Side-chain changes in an antibody Fv against copper-exporting P-type ATPase A

The binder covered a mostly helical surface of a domain from bacterial copper-exporting P-type ATPase A, along with the edge of a neighboring strand. All structures were modeled, and their effects on binding are estimates that have not been tested experimentally.

Target: MLKLKVEGMTCNHCVMAVKKALSRGPGVERAEVSLERGEALVEGNADPKALIQAVEAEGYRAEVLA

Starting Fv: VH: QVQLVQSGAEVKKPGSSVKVSCKASGGTSRLKDVSWVRQAPGQGLEWMGWIMFSDGLTNYAQKFQGRVIITADESSNTAYMELNSLKSEDTAVYYCAKEGRDDSAPNPLEATLPLAIWGQGTMVTVSS VL: DIVLTQTPLSLPVSLGDQASISCRSSQSLLGPNGITYLHWYLQKPGQSPKLLIYKVSNRVSGVPDRFSGSGSGTDFTLKISRVEAEDLGVYFCSQENSGIDYTFGAGTKLELK

Folding the sequences together gives this model.
Amino acid sequence: MLKLKVEGMTCNHCVMAVKKALSRGPGVERAEVSLERGEALVEGNADPKALIQAVEAEGYRAEVLA
Amino acid sequence: QVQLVQSGAEVKKPGSSVKVSCKASGGTSRLKDVSWVRQAPGQGLEWMGWIMFSDGLTNYAQKFQGRVIITADESSNTAYMELNSLKSEDTAVYYCAKEGRDDSAPNPLEATLPLAIWGQGTMVTVSS
Amino acid sequence: DIVLTQTPLSLPVSLGDQASISCRSSQSLLGPNGITYLHWYLQKPGQSPKLLIYKVSNRVSGVPDRFSGSGSGTDFTLKISRVEAEDLGVYFCSQENSGIDYTFGAGTKLELK
């Protein structure tokens, strides 16, 4: 279970964009995104660097929390 | 190889509802998301919406908002599309489709193929 | 609301002709990651659509190299260098807005003269 801080999400469209980007990642089984917390929880065996790159490619900022 | 198998053709009356199923068979991958696309006779393709299986998040095309309900049963690897308040204009073939994967792509962001795997289609006829 | 406009709507050809199909988008399809999410499908009579070309110019495995895609921004083209009988059908361009929502062009029917 990997937790990301995601900055710049302001609406449900943003949440959907981030969720789709994470879900496409290799090794990702499940991605949950919280607009209220500005966080994403990712299940599976995914490379954190690839997940950050995927989120940032959509125009948001991301960093690993845990 | 993964295949999407849809439920059979339906004949419906105006004002009723239809629910079409789409089940993944073959292959080893669980469905992550499914889109629904329809095509009226002799017409083009209309995307209706998609669902993510993990949490049931949906996104619907504006045209269908309020009439379409897309659901998923993760345990059976099956998606459903329900269209309410049917009109004759809803006569169409309804497809489910999912993303594919290009294993030859140089990085993970480029590995996803858009709607690459399509069901066989389900004809829904709305007539009085 | 992204609108894709295809021209022509009908393209009569003889076998062996070059064919060229245009798709124009109401707004740029270039994503912030530098990827353009414009795709091409072929639907043969009685069949489901088949993906031919994704992200402007990438052929799906098994698609012959006589098919090529090009374009950027709002203007895109699918070319067939020598049309064969198996290429007849309706071609659709599509966009996916980073996987969030999809739209399709109205289609171009490639048919024999």
């Amino acid at each position: 279970m990997l937790k990301l801080k995601v900055e710049g999400m302001t609406c449900n469209h943003c949440v959907m964009a981030v969720k789709k980007a994470l879900s496409r990642g290799p090794g990702v089984e499940r991605a949950e995104v919280s607009l209220e917390r500005g966080e994403a929880l990712v299940e599976g065996n995914a490379d954190p660097k690839a997940l950050i790159q995927a989120v940032e490619a959509e125009g948001y900022r991301a960093e690993v929390l845990a | 190889q993964v295949q999407l198998v849809q439920s059979g053709a339906e004949v419906k009356k105006p004002g009723s509802s239809v629910k079409v199923s789409c089940k993944a068979s073959g292959g080893t991958s669980r469905l992550k998301d499914v889109s629904w696309v329809r095509q009226a006779p002799g017409q083009g393709l209309e995307w209706m919406g998609w669902i993510m299986f993990s949490d049931g998040l949906t996104n619907y095309a504006q045209k269908f908002q309020g009439r379409v309900i897309i659901t998923a049963d993760e345990s059976s690897n099956t998606a459903y599309m329900e269209l309410n308040s049917l009109k004759s204009e809803d006569t169409a073939v309804y497809y489910c489709a999912k993303e594919g994967r290009d294993d030859s792509a140089p990085n993970p962001l480029e590995a996803t193929l858009p709607l690459a795997i399509w069901g066989q289609g389900t004809m829904v006829t709305v007539s009085s | 609301d992204i609108v894709l406009t295809q021209t022509p709507l009908s393209l009569p050809v003889s076998l062996g002709d070059q064919a060229s199909i245009s798709c124009r988008s109401s707004q740029s399809l270039l994503g912030p990651n530098g990827i353009t999410y414009l795709h091409w499908y072929l639907q043969k009579p009685g069949q489901s659509p088949k993906l031919l070309i994704y992200k402007v110019s990438n052929r799906v495995s098994g698609v012959p190299d006589r098919f090529s895609g090009s374009g950027s921004g709002t203007d895109f083209t699918l070319k067939i260098s020598r049309v064969e009988a198996e290429d007849l059908g309706v071609y659709f361009c599509s966009q996916e807005n980073s996987g969030i929502d999809y739209t399709f062009g109205a289609g171009t029917k490639l048919e024999l003269k």

Numbering is sequential along each chain. Binder residues are marked heavy or light, and unmarked residues belong to the target. Each round was compared with the template, the best design up to that point, which carried forward unless replaced.

1. Heavy T112->E and light G99->D added two acids where the threonine had packed against R24 and the glycine had grazed K20 and R24. The variant was predicted to bind far more weakly and had no reliable pose. Despite the positive charges nearby, the pair may have crowded existing acidic side chains.

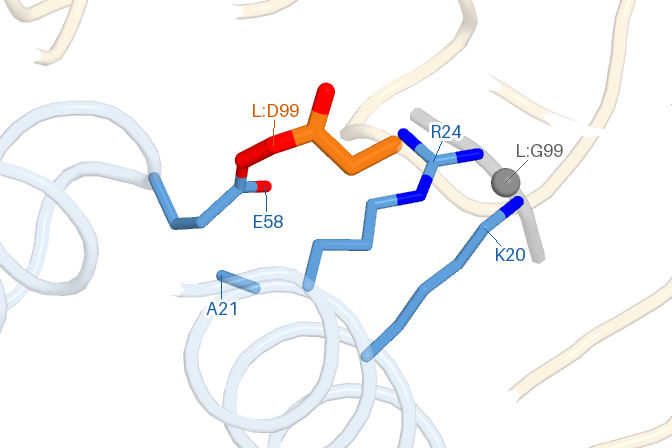
Light G99->D beside K20, R24 and E58, with the old side chain gray, the new one orange and target residues blue. Each close-up shows one of several predicted models, with close polar atoms joined by dashes; the text follows the consensus of the predictions, so the two can differ.

2. Heavy M52->F/S54->W and light S98->K changed residues that had contacted K19, R30 and E58, respectively. Tighter binding was predicted, and this became the template. Heavy F52 packed against K19 and K20, while heavy W54 spread across K19, S23 and the E29 to A31 strand, keeping the backbone hydrogen bond to R30. Light K98 touched A17 and bonded to the E58 backbone. Broader coverage probably helped, although no change was isolated.

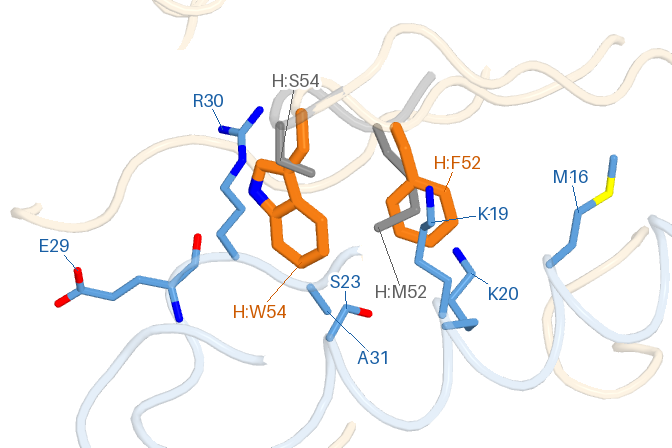
Heavy M52->F/S54->W with K19, K20, S23 and E29 to A31.

3. Heavy F52->Y/T112->Q and light E96->W altered the packing against K19, K20 and R24 and replaced a salt-bridge partner of R24. Predicted binding was far weaker. No dependable pose emerged, leaving added bulk and lost charge as possible causes.

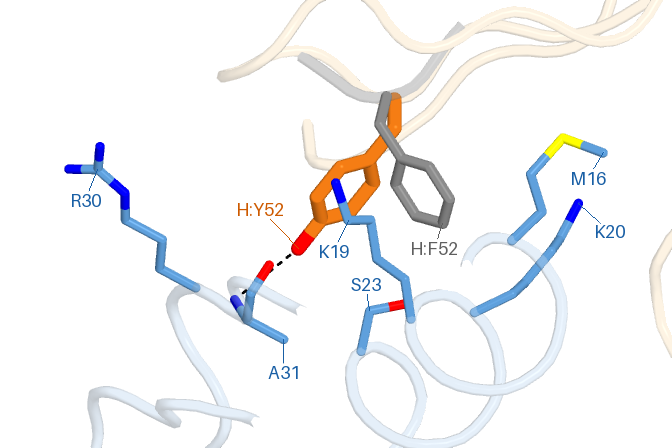
Heavy F52->Y near K19, K20 and S23.

4. Heavy L57->E/A105->G replaced a leucine resting on K19 and an alanine with no steady contact. This design was predicted to bind more tightly and became the template. Heavy E57 formed a salt bridge with K19, hydrogen-bonded to N12 and packed against M16. Glutamate plausibly suited this mixed polar and nonpolar site, though heavy G105, still out of contact, may have contributed through CDR-H3 shape.

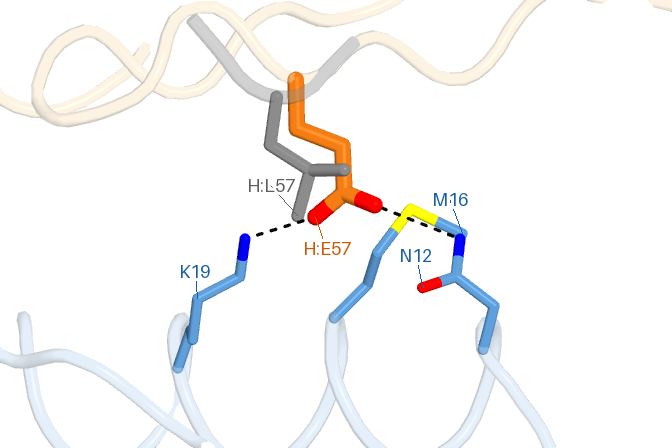
Heavy L57->E with N12, M16 and K19.

5. Heavy F52->M/D55->N removed a ring lying on K19 and S23 and an acid paired with K19. The model predicted much weaker binding. Heavy M52 touched only K19, which neutral heavy N55 hardly reached, suggesting losses in both packing and charge pairing.

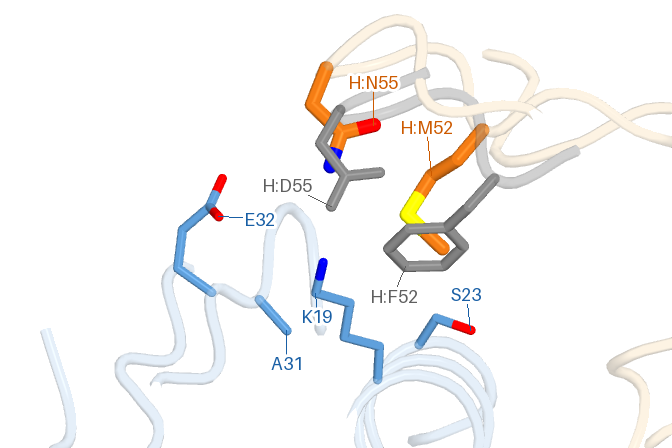
Heavy F52->M/D55->N near K19 and S23.

6. Heavy W50->Y/D55->N exchanged the ring on M16 and the same acidic partner of K19. The pair was predicted to bind more weakly. Heavy Y50 still packed against M16, but the heavy 55 salt bridge was gone. That loss, shared with round 5, was a likely cause.

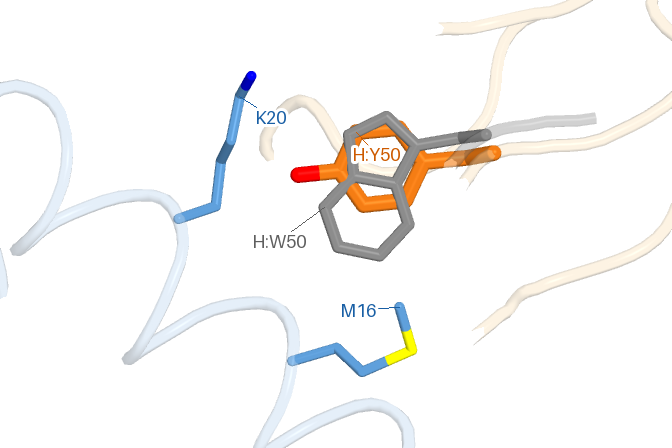
Heavy W50->Y beside M16 and K20.

7. Heavy E99->G and light Y37->H changed an acid bridging K20 and R24 and a tyrosine hydrogen-bonded to E58. Binding was predicted to be far weaker. Light H37 kept the bond, but the pose shifted and heavy D33 switched from K20 to R24. Losing the double salt bridge probably unsettled the interface.

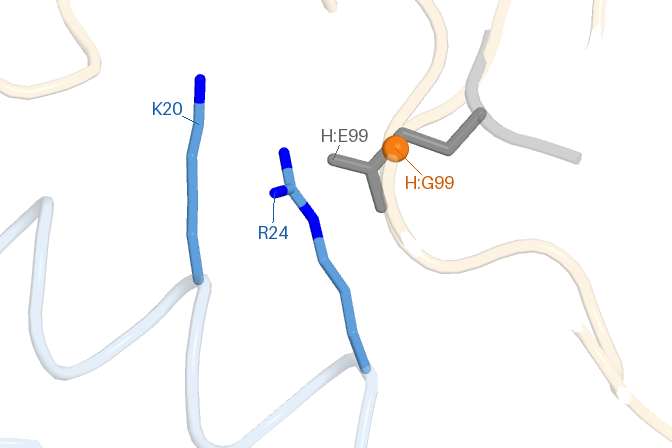
Heavy E99->G with K20 and R24.

8. Heavy W54->S/E57->I/L109->P replaced the ring covering the strand, the acid spanning N12, M16 and K19, and a leucine against Q53 and A54. The result was predicted to bind much more weakly. Heavy S54 contacted only R30, heavy I57 packed without polar bonds, and heavy P109 had no steady contact. Any of these losses could have mattered.

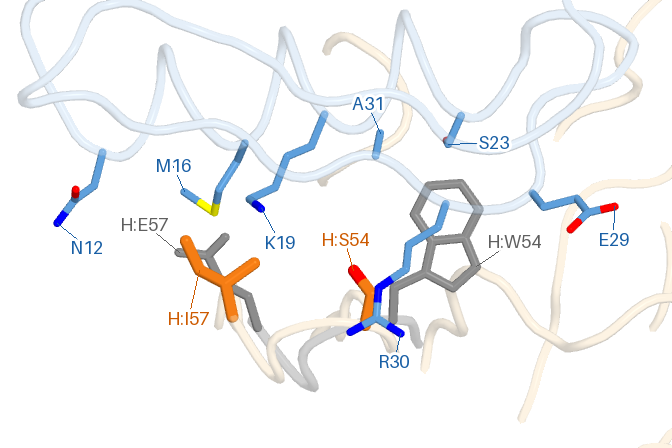
Heavy W54->S/E57->I with N12, M16, K19 and E29 to A31.

9. Heavy R101->K/N107->S changed two CDR-H3 residues, of which only the arginine had a steady contact, a hydrogen bond to the R24 backbone. The design was predicted to bind more tightly and became the template. Neither new residue touched the target consistently, so the contacts did not explain the gain.

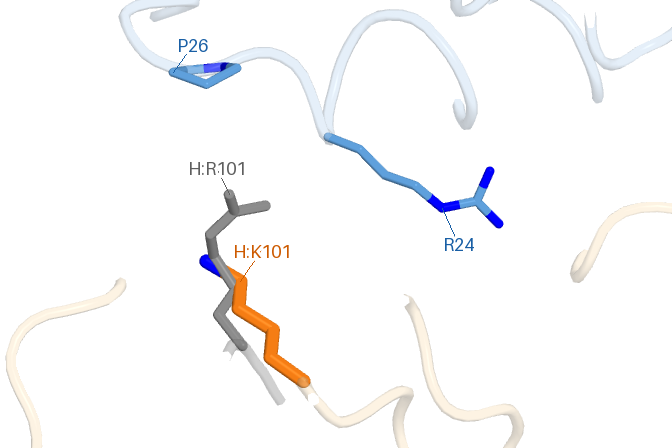
Heavy R101->K near R24 and P26.

10. Heavy D33->V/T112->Y and light I100->V replaced an acid paired with K20, a threonine grazing R24 and an isoleucine against H13, M16 and K20. Weaker binding was predicted. Heavy Y112 packed against R24 and light V100 traded K20 for A17, while heavy V33 touched K20 without a salt bridge. The new packing apparently did not compensate for the lost charge.

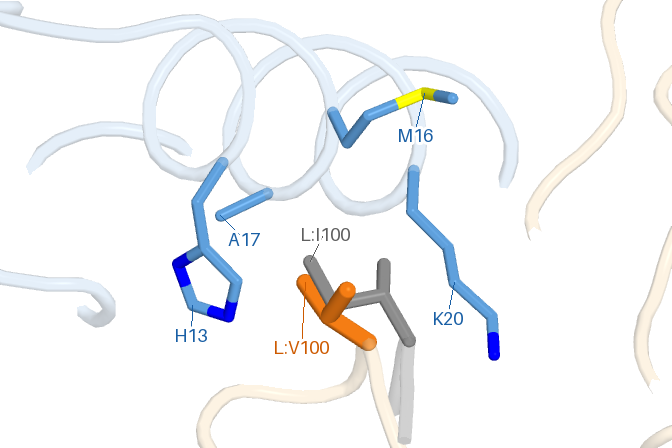
Light I100->V among H13, M16, A17 and K20.

11. Heavy E99->N and light N33->L changed the acid bridging K20 and R24 and an amide bonded to the A57 backbone. The variant was predicted to bind far more weakly. Heavy N99 only brushed K20, and light L33 packed against E56 and A57 without the hydrogen bond. As in round 7, the missing charge at heavy 99 was a likely contributor.

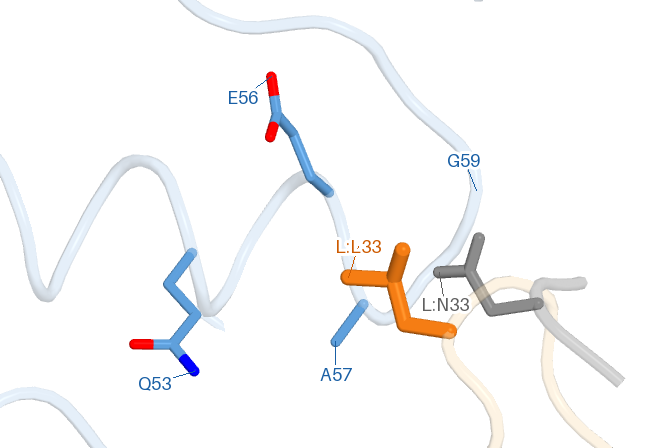
Light N33->L near Q53, E56 and A57.

12. Heavy D33->G and light N33->L replaced partners of K20 and the A57 backbone. Predicted binding was much weaker. Heavy G33 made no steady contact and light L33 merely rested on A57, so two polar anchors seemed to have gone without replacement.

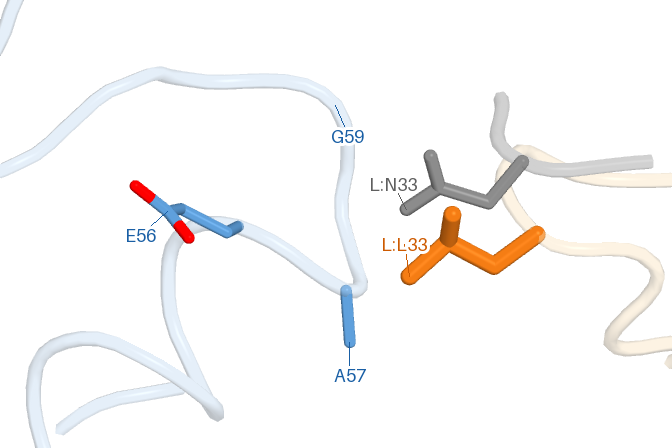
Light N33->L beside E56, A57 and G59.

13. Heavy F52->W/T112->G and light D101->E changed the ring on K19 and S23 and two residues marginally touching R24 and H13. This combination was predicted to bind far more weakly. Heavy W52 additionally reached M16 and K20, but the pose moved and heavy E57 lost N12 and M16. The larger ring may have displaced its neighbors.

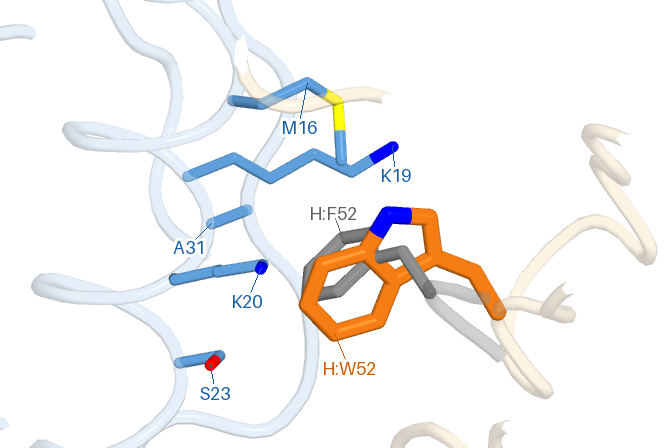
Heavy F52->W with M16, K19, K20 and S23.

14. Heavy D103->L and light E96->M replaced two acids that had no steady target contact in the template. Much weaker binding was predicted. The new residues also made none, while heavy D33, E57 and N59 lost contacts. The cause was unclear, but may have involved loop shape or reduced attraction to the basic helix.

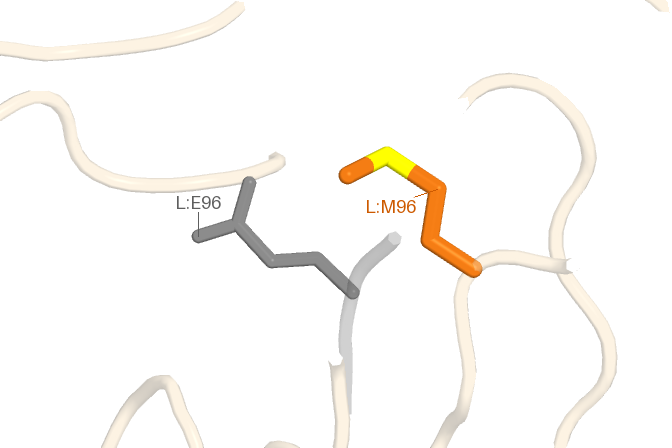
Light E96->M, with no target residue close enough to be drawn.

15. Heavy W54->Y and light I100->R changed the ring spanning S23 and V28 to A31 and the isoleucine on H13, M16 and K20. The design was predicted to bind far more weakly. Heavy Y54 bonded to the A31 backbone and touched K19 but lost S23, V28 and E29, and light R100 retained only H13. Reduced coverage and a positive charge near K20 were both plausible costs.

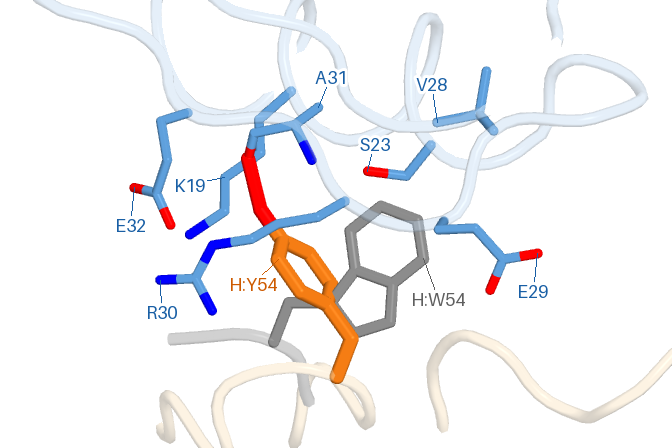
Heavy W54->Y with K19, S23 and V28 to A31.

16. Heavy W54->L/D55->K replaced the same ring and the adjacent acid paired with K19. Binding was predicted to be much weaker, with no trustworthy pose. Leucine offered less surface, and the new lysine may have repelled K19.

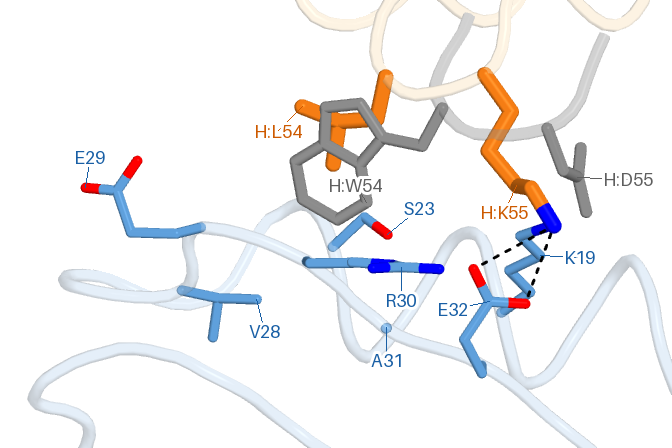
Heavy W54->L/D55->K near K19, S23 and V28 to A31.

17. Heavy D55->M/N59->Y changed that acid and an amide that had bonded to H13 and packed against M16. The prediction was for far weaker binding. Heavy M55 packed against K19 and E32, heavy Y59 had no steady contact, and heavy D33 lost K20. Nonpolar contact apparently could not replace these polar interactions.

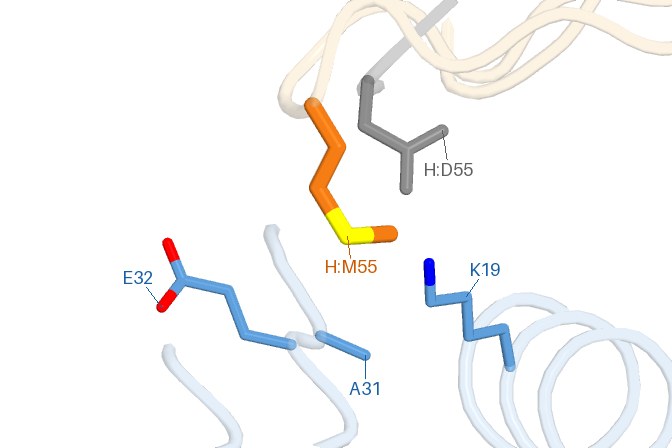
Heavy D55->M with K19, A31 and E32.

The best design came from round 9 and carried heavy M52->F/S54->W/L57->E/R101->K/A105->G/N107->S and light S98->K. It was predicted to bind far more tightly than the starting Fv, with a confidently modeled interface.

Final Fv: VH: QVQLVQSGAEVKKPGSSVKVSCKASGGTSRLKDVSWVRQAPGQGLEWMGWIFFWDGETNYAQKFQGRVIITADESSNTAYMELNSLKSEDTAVYYCAKEGKDDSGPSPLEATLPLAIWGQGTMVTVSS VL: DIVLTQTPLSLPVSLGDQASISCRSSQSLLGPNGITYLHWYLQKPGQSPKLLIYKVSNRVSGVPDRFSGSGSGTDFTLKISRVEAEDLGVYFCSQENKGIDYTFGAGTKLELK

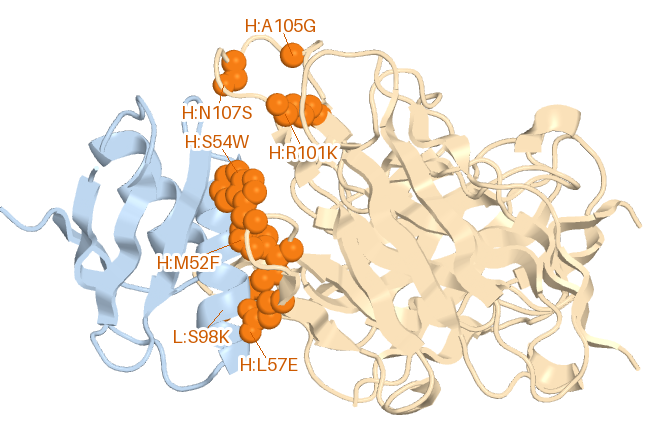
The final complex, with the target pale blue, the binder pale orange and side chains that differ from the start as orange spheres.

The predictions favored acids facing the target's basic helix: heavy D55 and E57 at K19, heavy D33 at K20, and heavy E99 between K20 and R24. Around these, they favored packing by heavy W50 and light I100 over M16 and K20, a medium-sized ring at heavy F52 on K19 and S23, and a broad ring at heavy W54 over the strand. Hydrogen-bonding side chains held the edges, with heavy N59 at H13, light N33 at A57, and light K98 at E58 and Y60.

Because changes always came in groups, these preferences remain inferences. The predictions argued against neutralizing or reversing the acids, shrinking heavy W54, enlarging heavy F52, or trading polar anchors for nonpolar contact alone.